# Nanobody design against a YdhG-like protein

The target is a bacterial YdhG-like domain-containing protein: MPTPKPADVDAYLAAQPPEVRAALVKVRAAMRRALPTSVEAIKYGMPAYLVDGRAVASFAGWKDHYALYIVSSTLFEAITKDLEGREASKGIIRFKLDEPVPESVVVRLSEWNAVAGGIASDVPKKSTKPKAAASPTPKRNTRRRAP

The starting nanobody, numbered sequentially like the target, is: QVQLVESGGGSVQAGGSLRLSCAASGNISSIKMFGWFRQAPGKEREGVAALLPVMGITYYADSVKGRFTVSLDNAKNTVYLQMNSLKPEDTALYYCAATKELNLNFLDDPSLVDYWGQGTQVTVSA

Co-folded model of the target and the binder:
Amino acid sequence: MPTPKPADVDAYLAAQPPEVRAALVKVRAAMRRALPTSVEAIKYGMPAYLVDGRAVASFAGWKDHYALYIVSSTLFEAITKDLEGREASKGIIRFKLDEPVPESVVVRLSEWNAVAGGIASDVPKKSTKPKAAASPTPKRNTRRRAP
Amino acid sequence: QVQLVESGGGSVQAGGSLRLSCAASGNISSIKMFGWFRQAPGKEREGVAALLPVMGITYYADSVKGRFTVSLDNAKNTVYLQMNSLKPEDTALYYCAATKELNLNFLDDPSLVDYWGQGTQVTVSA
């Protein structure tokens, strides 16, 4: 897979064979929709989505499939539970090139980003929670938090 | 548990080569990423190279790209770092590292490392 390392995701996509590129354009759109405040970058030669400087997910195209790489094991388990019956190894979920990213995956990424990877729930730098007053939106609250 | 034991360090003149080895033992099947870090005197430990065995992906810090190669011998459970065209600034204590979780931030955050080796010294003289 090699190598050369693409400078950005546009370059990564441009280097793909046409059928793979067409699929990955749609995957990119789904990832951006799920993680709208993330920074798009290349990590380990693959498109990745960073929140607060940390990668939370990435994707790559292969000859006959694409894959999503999910950093959080908790999020991975929730996603694979929604996708029962699909081949997935730890952290890696494979899809056929003509299969869109399932809406359930987009939802799980969005919910995870709002709560766990998020914006106000865990502020490592100079946190000033008191300024925001009572958190107007609970940092939780979706299927991810339902036990 | 996993244990990592480095070897192959030593002294070499600038322009030379060394190959570091990291023998992994224990519950190796739990490891998702291997890497090499280094710490020069007075500096923080920094990531040098990573290998993601399942995806077949390698990554290198810009300072070593094109000169260093990381690889894995699955039969021997041994990770290698081939270091070519060595420079005095490569002088450091080199650590083998491994993590049980797939984490794309592995080389950027040493706190994400689950297992460290003891380190092997590489000294490059001018």

Every structure here, and every gain, loss or tie in binding, is computed rather than measured.

1. Would I regret ordering the binder with Leu52 to Ile? Not really; predicted binding is about the same. The starting design has no reliable pose, and the new CDR2 isoleucine only grazes target Tyr44. The start remains the current lead.

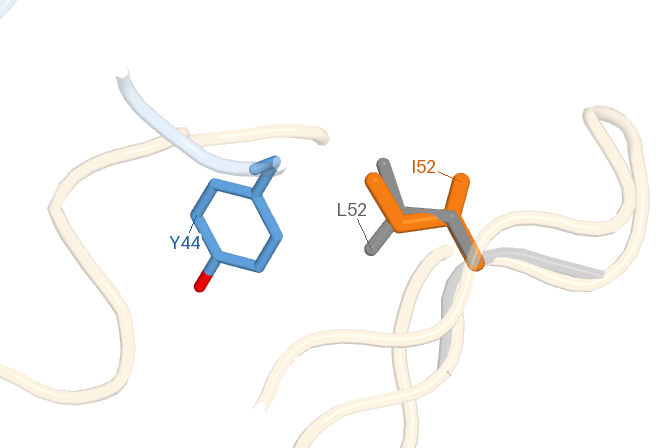
Leu52 to Ile near target Tyr44, with the old side chain gray, the new one orange and the target blue. These views use one predicted model apiece and draw its polar contacts as dashes; the text follows the consensus of the predictions, so the two can differ.

2. What verdict would you give Glu101 to Val? Neutral; computed binding is flat. Neither version of this CDR3 residue yields a dependable pose, so there are no contacts to interpret, and Glu101 stays.

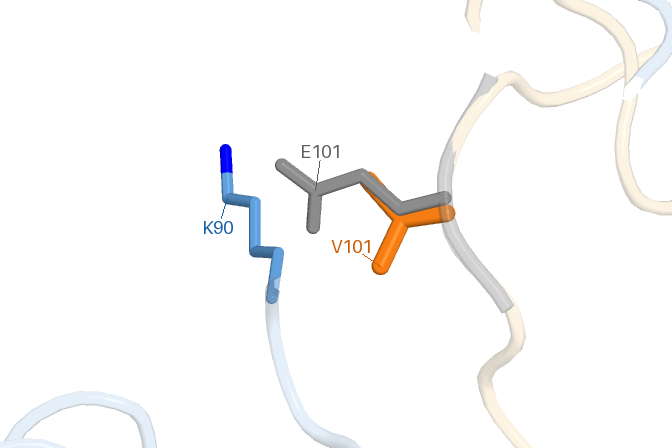
Glu101 to Val, with target Lys90.

3. Does Ala50 to Arg compromise binding? Yes, in the prediction, so it is dropped. It puts a long, charged side chain in CDR2, but with both poses uncertain, the cause is unknown.

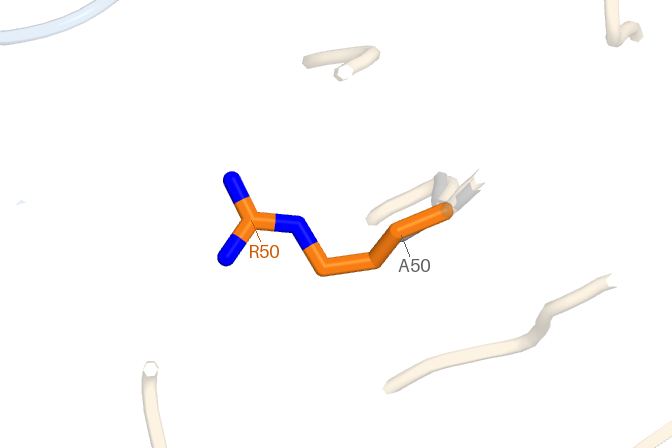
Ala50 to Arg, with no target residue close enough to draw.

4. Tighter or looser binding after Met55 to Ile? Tighter, as modelled. A defined pose emerges, with this CDR2 residue against target Met46 and Tyr69, both on strands. A stiffer, branched side chain may settle better on that hydrophobic surface. Ile55 joins the current lead.

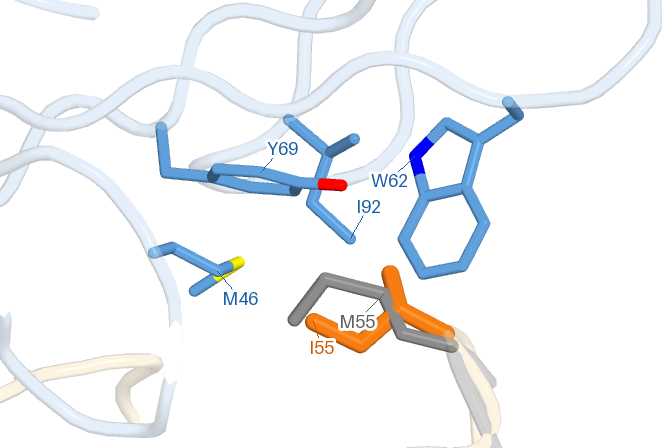
Met55 to Ile, with target Met46, Trp62, Tyr69 and Ile92.

5. What's the likely effect of Lys32 to Tyr? A predicted gain, and it is kept. The CDR1 lysine only brushed target Lys90, whereas tyrosine packs against that loop residue in a shifted pose. The ring probably offers a better surface while removing repulsion between positive charges.

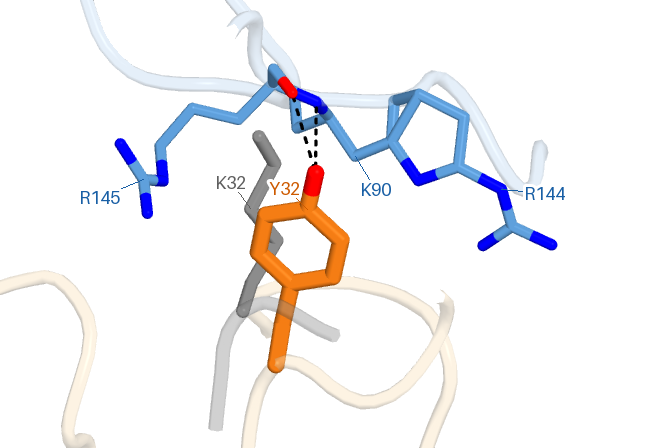
Lys32 to Tyr, with target Lys90, Arg144 and Arg145.

6. What do Tyr59 to Leu and Leu112 to Asp do to affinity? Together they lower predicted affinity, and neither is kept. In CDR2, Leu59 still meets target Tyr44 but lacks tyrosine's hydrogen bond to target Lys5. In CDR3, position 112 trades packing on target Pro124 for a salt bridge to target Arg54. The pose also moves, and neither change can be blamed alone.

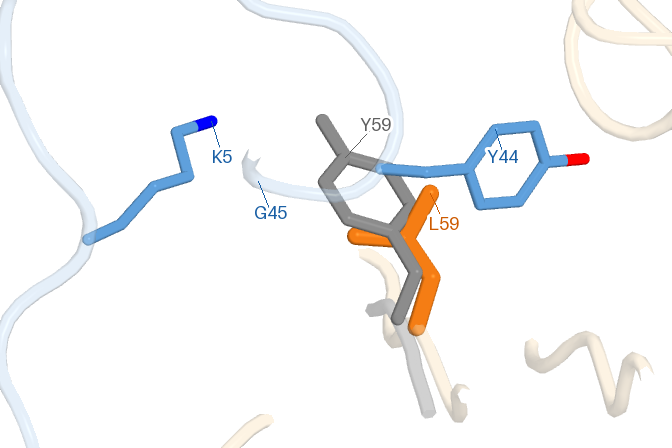
Tyr59 to Leu, with target Lys5, Tyr44 and Gly45.

7. Is Ile55 to Tyr an order I'd regret? Probably; computed binding gets worse, so Ile55 stays. Tyrosine leaves target Met46, packs against Trp62, Tyr69, Ile92 and Arg94, and hydrogen-bonds to His65 and Arg94. However, the pose shifts and binder Leu52 loses target Tyr44. The larger ring may win its contacts at the expense of the overall fit.

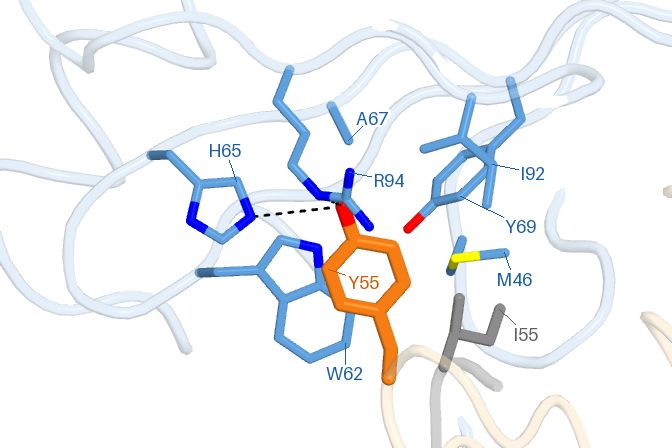
Ile55 to Tyr, with target Trp62, His65, Tyr69, Ile92 and Arg94.

8. How would you judge Phe106 to Glu? Very favourable; predicted binding rises sharply, making this the current lead. The CDR3 phenylalanine hardly reached target Tyr44, while glutamate both packs against it and hydrogen-bonds to it. As the binder resettles, Ala50, Val54 and Leu102 gain contact with target Tyr44, Lys90 and Ile70, respectively, though binder Met33 and the Leu107 backbone lose contacts with Tyr44. Both the polar partner and the new seating may contribute.

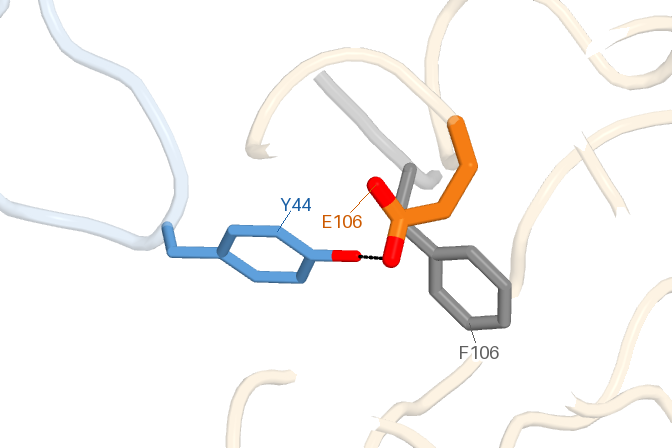
Phe106 to Glu, with target Tyr44.

9. Do Leu52 to Pro and Ile55 to Leu compromise binding? Yes, severely in the model, and both are discarded. Position 52 loses its packing on target Tyr44, while position 55 keeps target Tyr69 but loses Trp62. Proline may distort CDR2 and leucine may fit less well, but this step cannot separate the two.

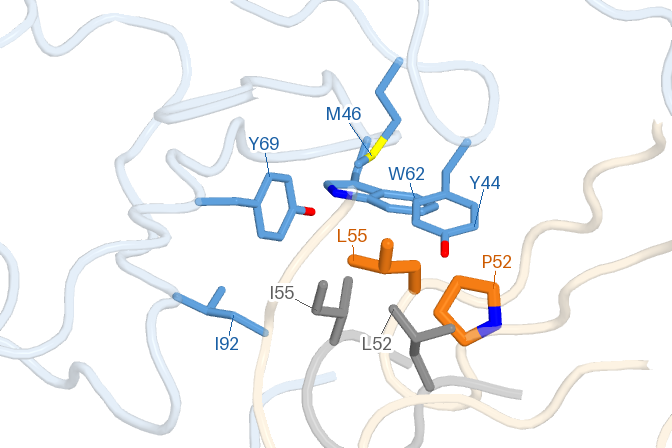
Leu52 to Pro and Ile55 to Leu, with target Tyr44, Trp62 and Tyr69.

10. Tighter or looser after Ser29 to Glu and Leu102 to His? Much looser, by prediction, so neither is kept. In CDR1, a faint touch on target Lys90 becomes a backbone hydrogen bond. In CDR3, Leu102 packed against target Tyr69, Ile70, Val71 and Gly91, but histidine retains only Tyr69. A polar ring plausibly suits this hydrophobic patch poorly, though Glu29 may share responsibility.

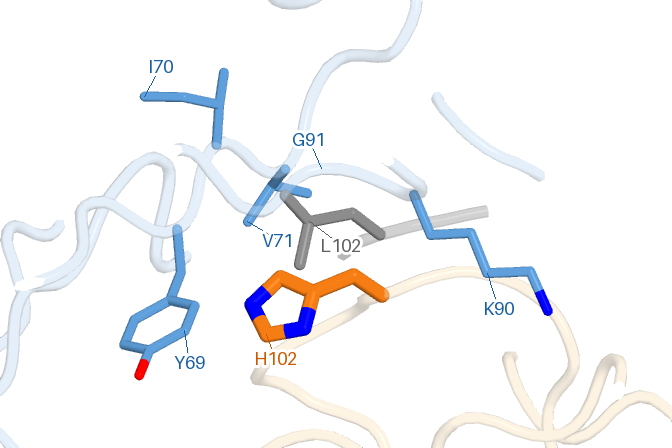
Leu102 to His, with target Tyr69, Ile70, Val71 and Gly91.

11. What's the likely effect of Ile55 to Tyr now that Glu106 is present? A large predicted loss. Isoleucine rested on target Trp62 and Tyr69; tyrosine lies against Tyr69 and Ile92 in an altered pose. Its bulk again seems to disturb the fit, and Ile55 stays.

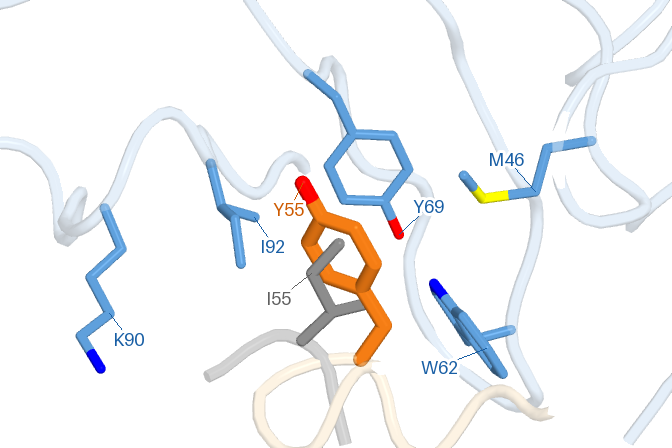
Ile55 to Tyr, with target Trp62, Tyr69 and Ile92.

12. What does Leu112 to Gly do to affinity? Nothing meaningful; computed affinity holds steady. Glycine gives up leucine's packing on target Pro124, suggesting that this contact is dispensable. The current lead keeps Leu112.

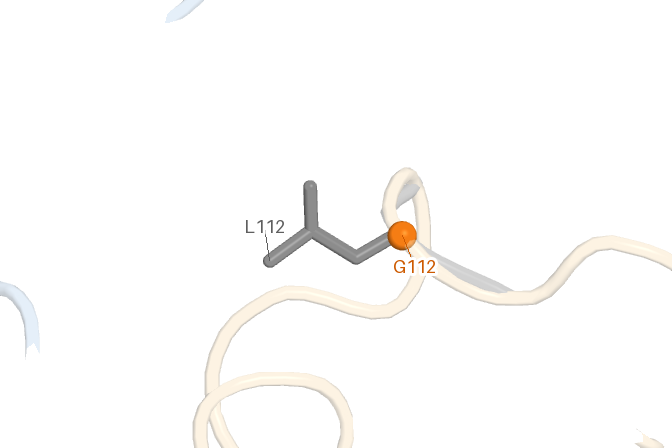
Leu112 to Gly, with no target residue near enough to show.

13. Would I regret ordering Leu102 to Phe with Asn105 to Asp? Not really; predicted binding is about level, and neither is adopted. Phe102 keeps target Tyr69, Ile70 and Val71 but loses Gly91. Also in CDR3, Asp105 preserves asparagine's hydrogen bond to the target Ala55 backbone and adds a salt bridge to target Lys43. Binder Ile55 and Glu106 each lose some packing, so gains and losses may cancel.

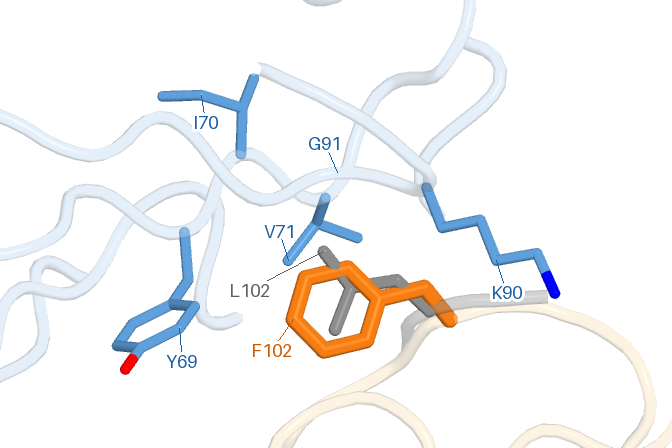
Leu102 to Phe, with target Tyr69, Ile70, Val71 and Gly91.

14. What's your verdict on Leu104 to Ser? Very unfavourable; modelled binding plunges, so Leu104 stays. This CDR3 leucine touches target Tyr44, Ala55 and Val71, and with small, polar serine no reliable pose remains. That suggests leucine is a hydrophobic anchor.

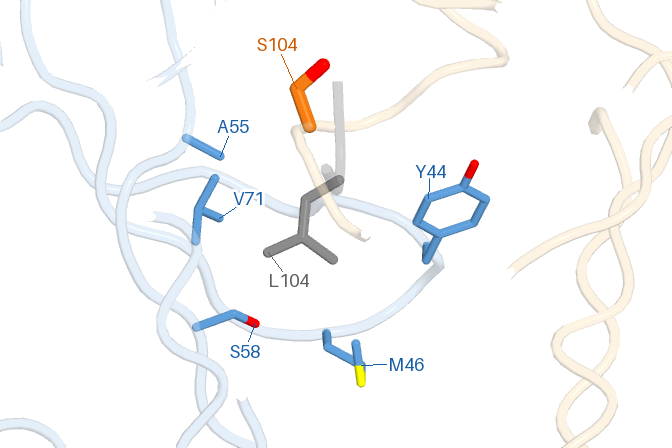
Leu104 to Ser, laid onto the earlier pose, with target Tyr44, Ala55 and Val71.

15. Do Asn105 to Asp and Leu112 to Met compromise binding? No, they strengthen it in the prediction, and both enter the current lead. Asp105 keeps the hydrogen bond to the target Ala55 backbone and forms salt bridges with target Lys43 and Arg54. Met112 retains target Pro124 and also lies against Arg54. Binder Leu102 and Glu106 lose some packing. An acid suits these basic strand residues, but the credit belongs to the pair, since Asp105 brought no net gain alongside Phe102.

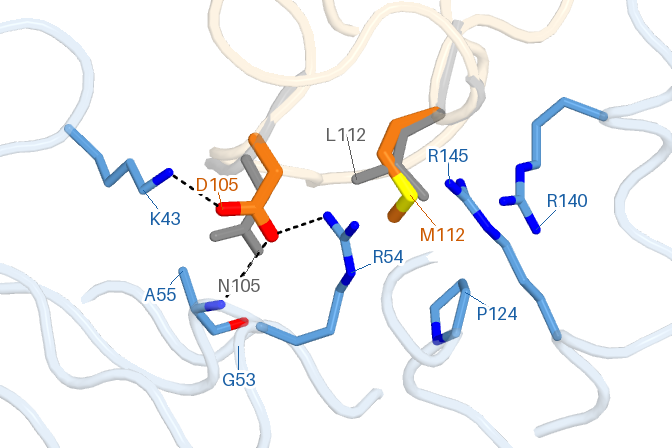
Asn105 to Asp and Leu112 to Met, with target Lys43, Arg54, Ala55 and Pro124.

16. Tighter or looser after Glu101 to Gln? Far looser, as computed, so Glu101 stays. Glutamate only skims target Arg145 and glutamine only skims target Pro124, which explains little. The pose shifts, separating binder Ala50 from target Tyr44 and binder Tyr59 from target Lys5, but why is unclear.

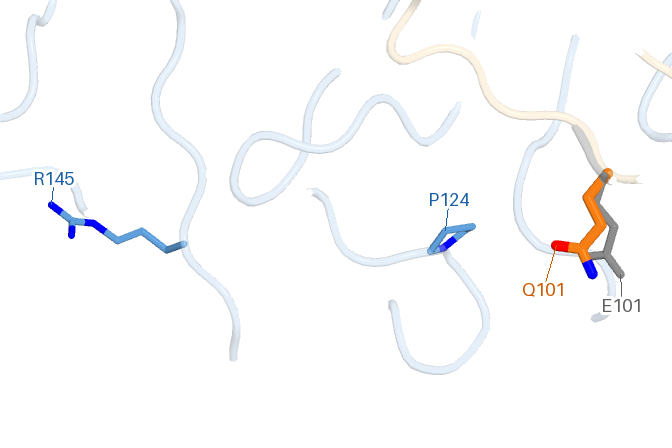
Glu101 to Gln, with target Pro124 and Arg145.

17. What's the likely effect of Met112 to Trp with Asp114 to Tyr? A steep predicted loss, and neither is kept. Trp112 abandons target Arg54 and Pro124 and only grazes Tyr44. Position 114, also in CDR3, goes from no lasting contact to brushing target Ser127. Binder Leu104 loses target Tyr44 as the pose moves. Added bulk or the lost negative charge could be responsible.

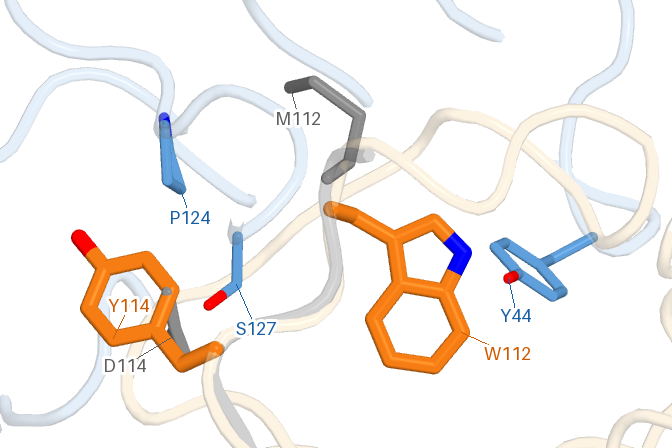
Met112 to Trp and Asp114 to Tyr, with target Tyr44, Pro124 and Ser127.

18. What does Leu107 to Val do to affinity? It greatly lowers predicted affinity and is dropped. This CDR3 leucine packs against target Tyr44, and with valine the pose becomes uncertain. The shorter side chain may fail to reach the ring or to support the loop.

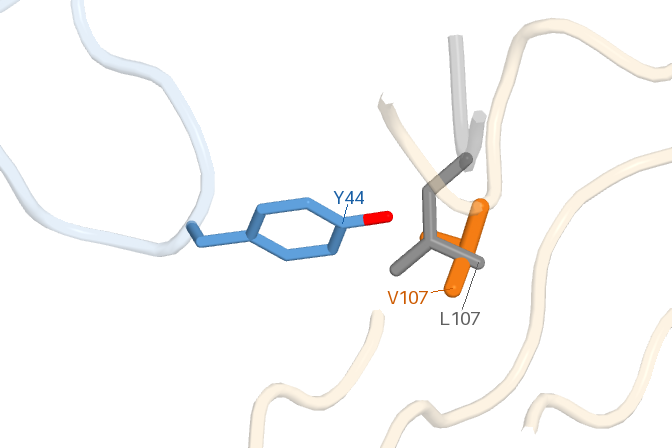
Leu107 to Val, laid onto the earlier pose, with target Tyr44.

The best design comes from step 15 and carries Tyr32, Ile55, Asp105, Glu106 and Met112. It has a confidently modelled interface and is predicted to bind far better than the start.

Its sequence is: QVQLVESGGGSVQAGGSLRLSCAASGNISSIYMFGWFRQAPGKEREGVAALLPVIGITYYADSVKGRFTVSLDNAKNTVYLQMNSLKPEDTALYYCAATKELNLDELDDPSMVDYWGQGTQVTVSA

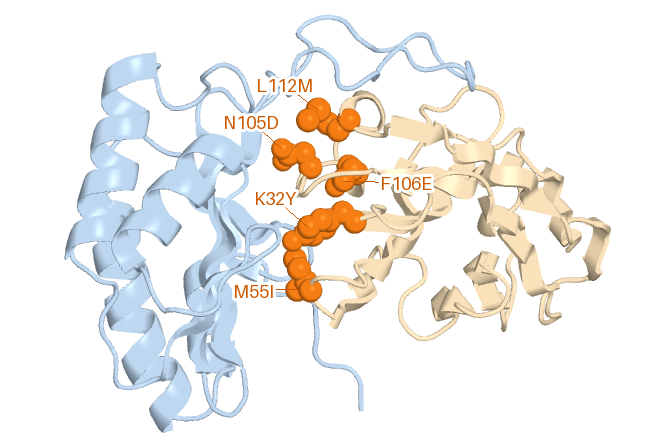
The final complex, with the target pale blue, the binder pale orange and the changed side chains as orange spheres.

The predictions favor a binder that surrounds target Tyr44, using Ala50, Leu52, Tyr59, Leu104 and Leu107 for packing and Glu106 for a hydrogen bond. They also favor branched hydrophobic side chains near target Tyr69, supplied by Ile55 and Leu102, and an aromatic Tyr32 against target Lys90. Acids complement the target's basic residues: binder Asp105 pairs with both Lys43 and Arg54, Asp108 with Lys43, and Asp109 with Arg54, though the last two are never varied.

The same predictions argue against Ser104, Val107, Tyr55 and, in the final setting, Gln101. Arg50 fares poorly too, though without a reliable pose. Pro52, Leu55, Leu59, Glu29, His102, Asp112, Trp112 and Tyr114 are suspect only as members of pairs. Overall, the modelled target prefers well-sized hydrophobic side chains bordered by acids, and extra contacts are no guarantee of a better fit.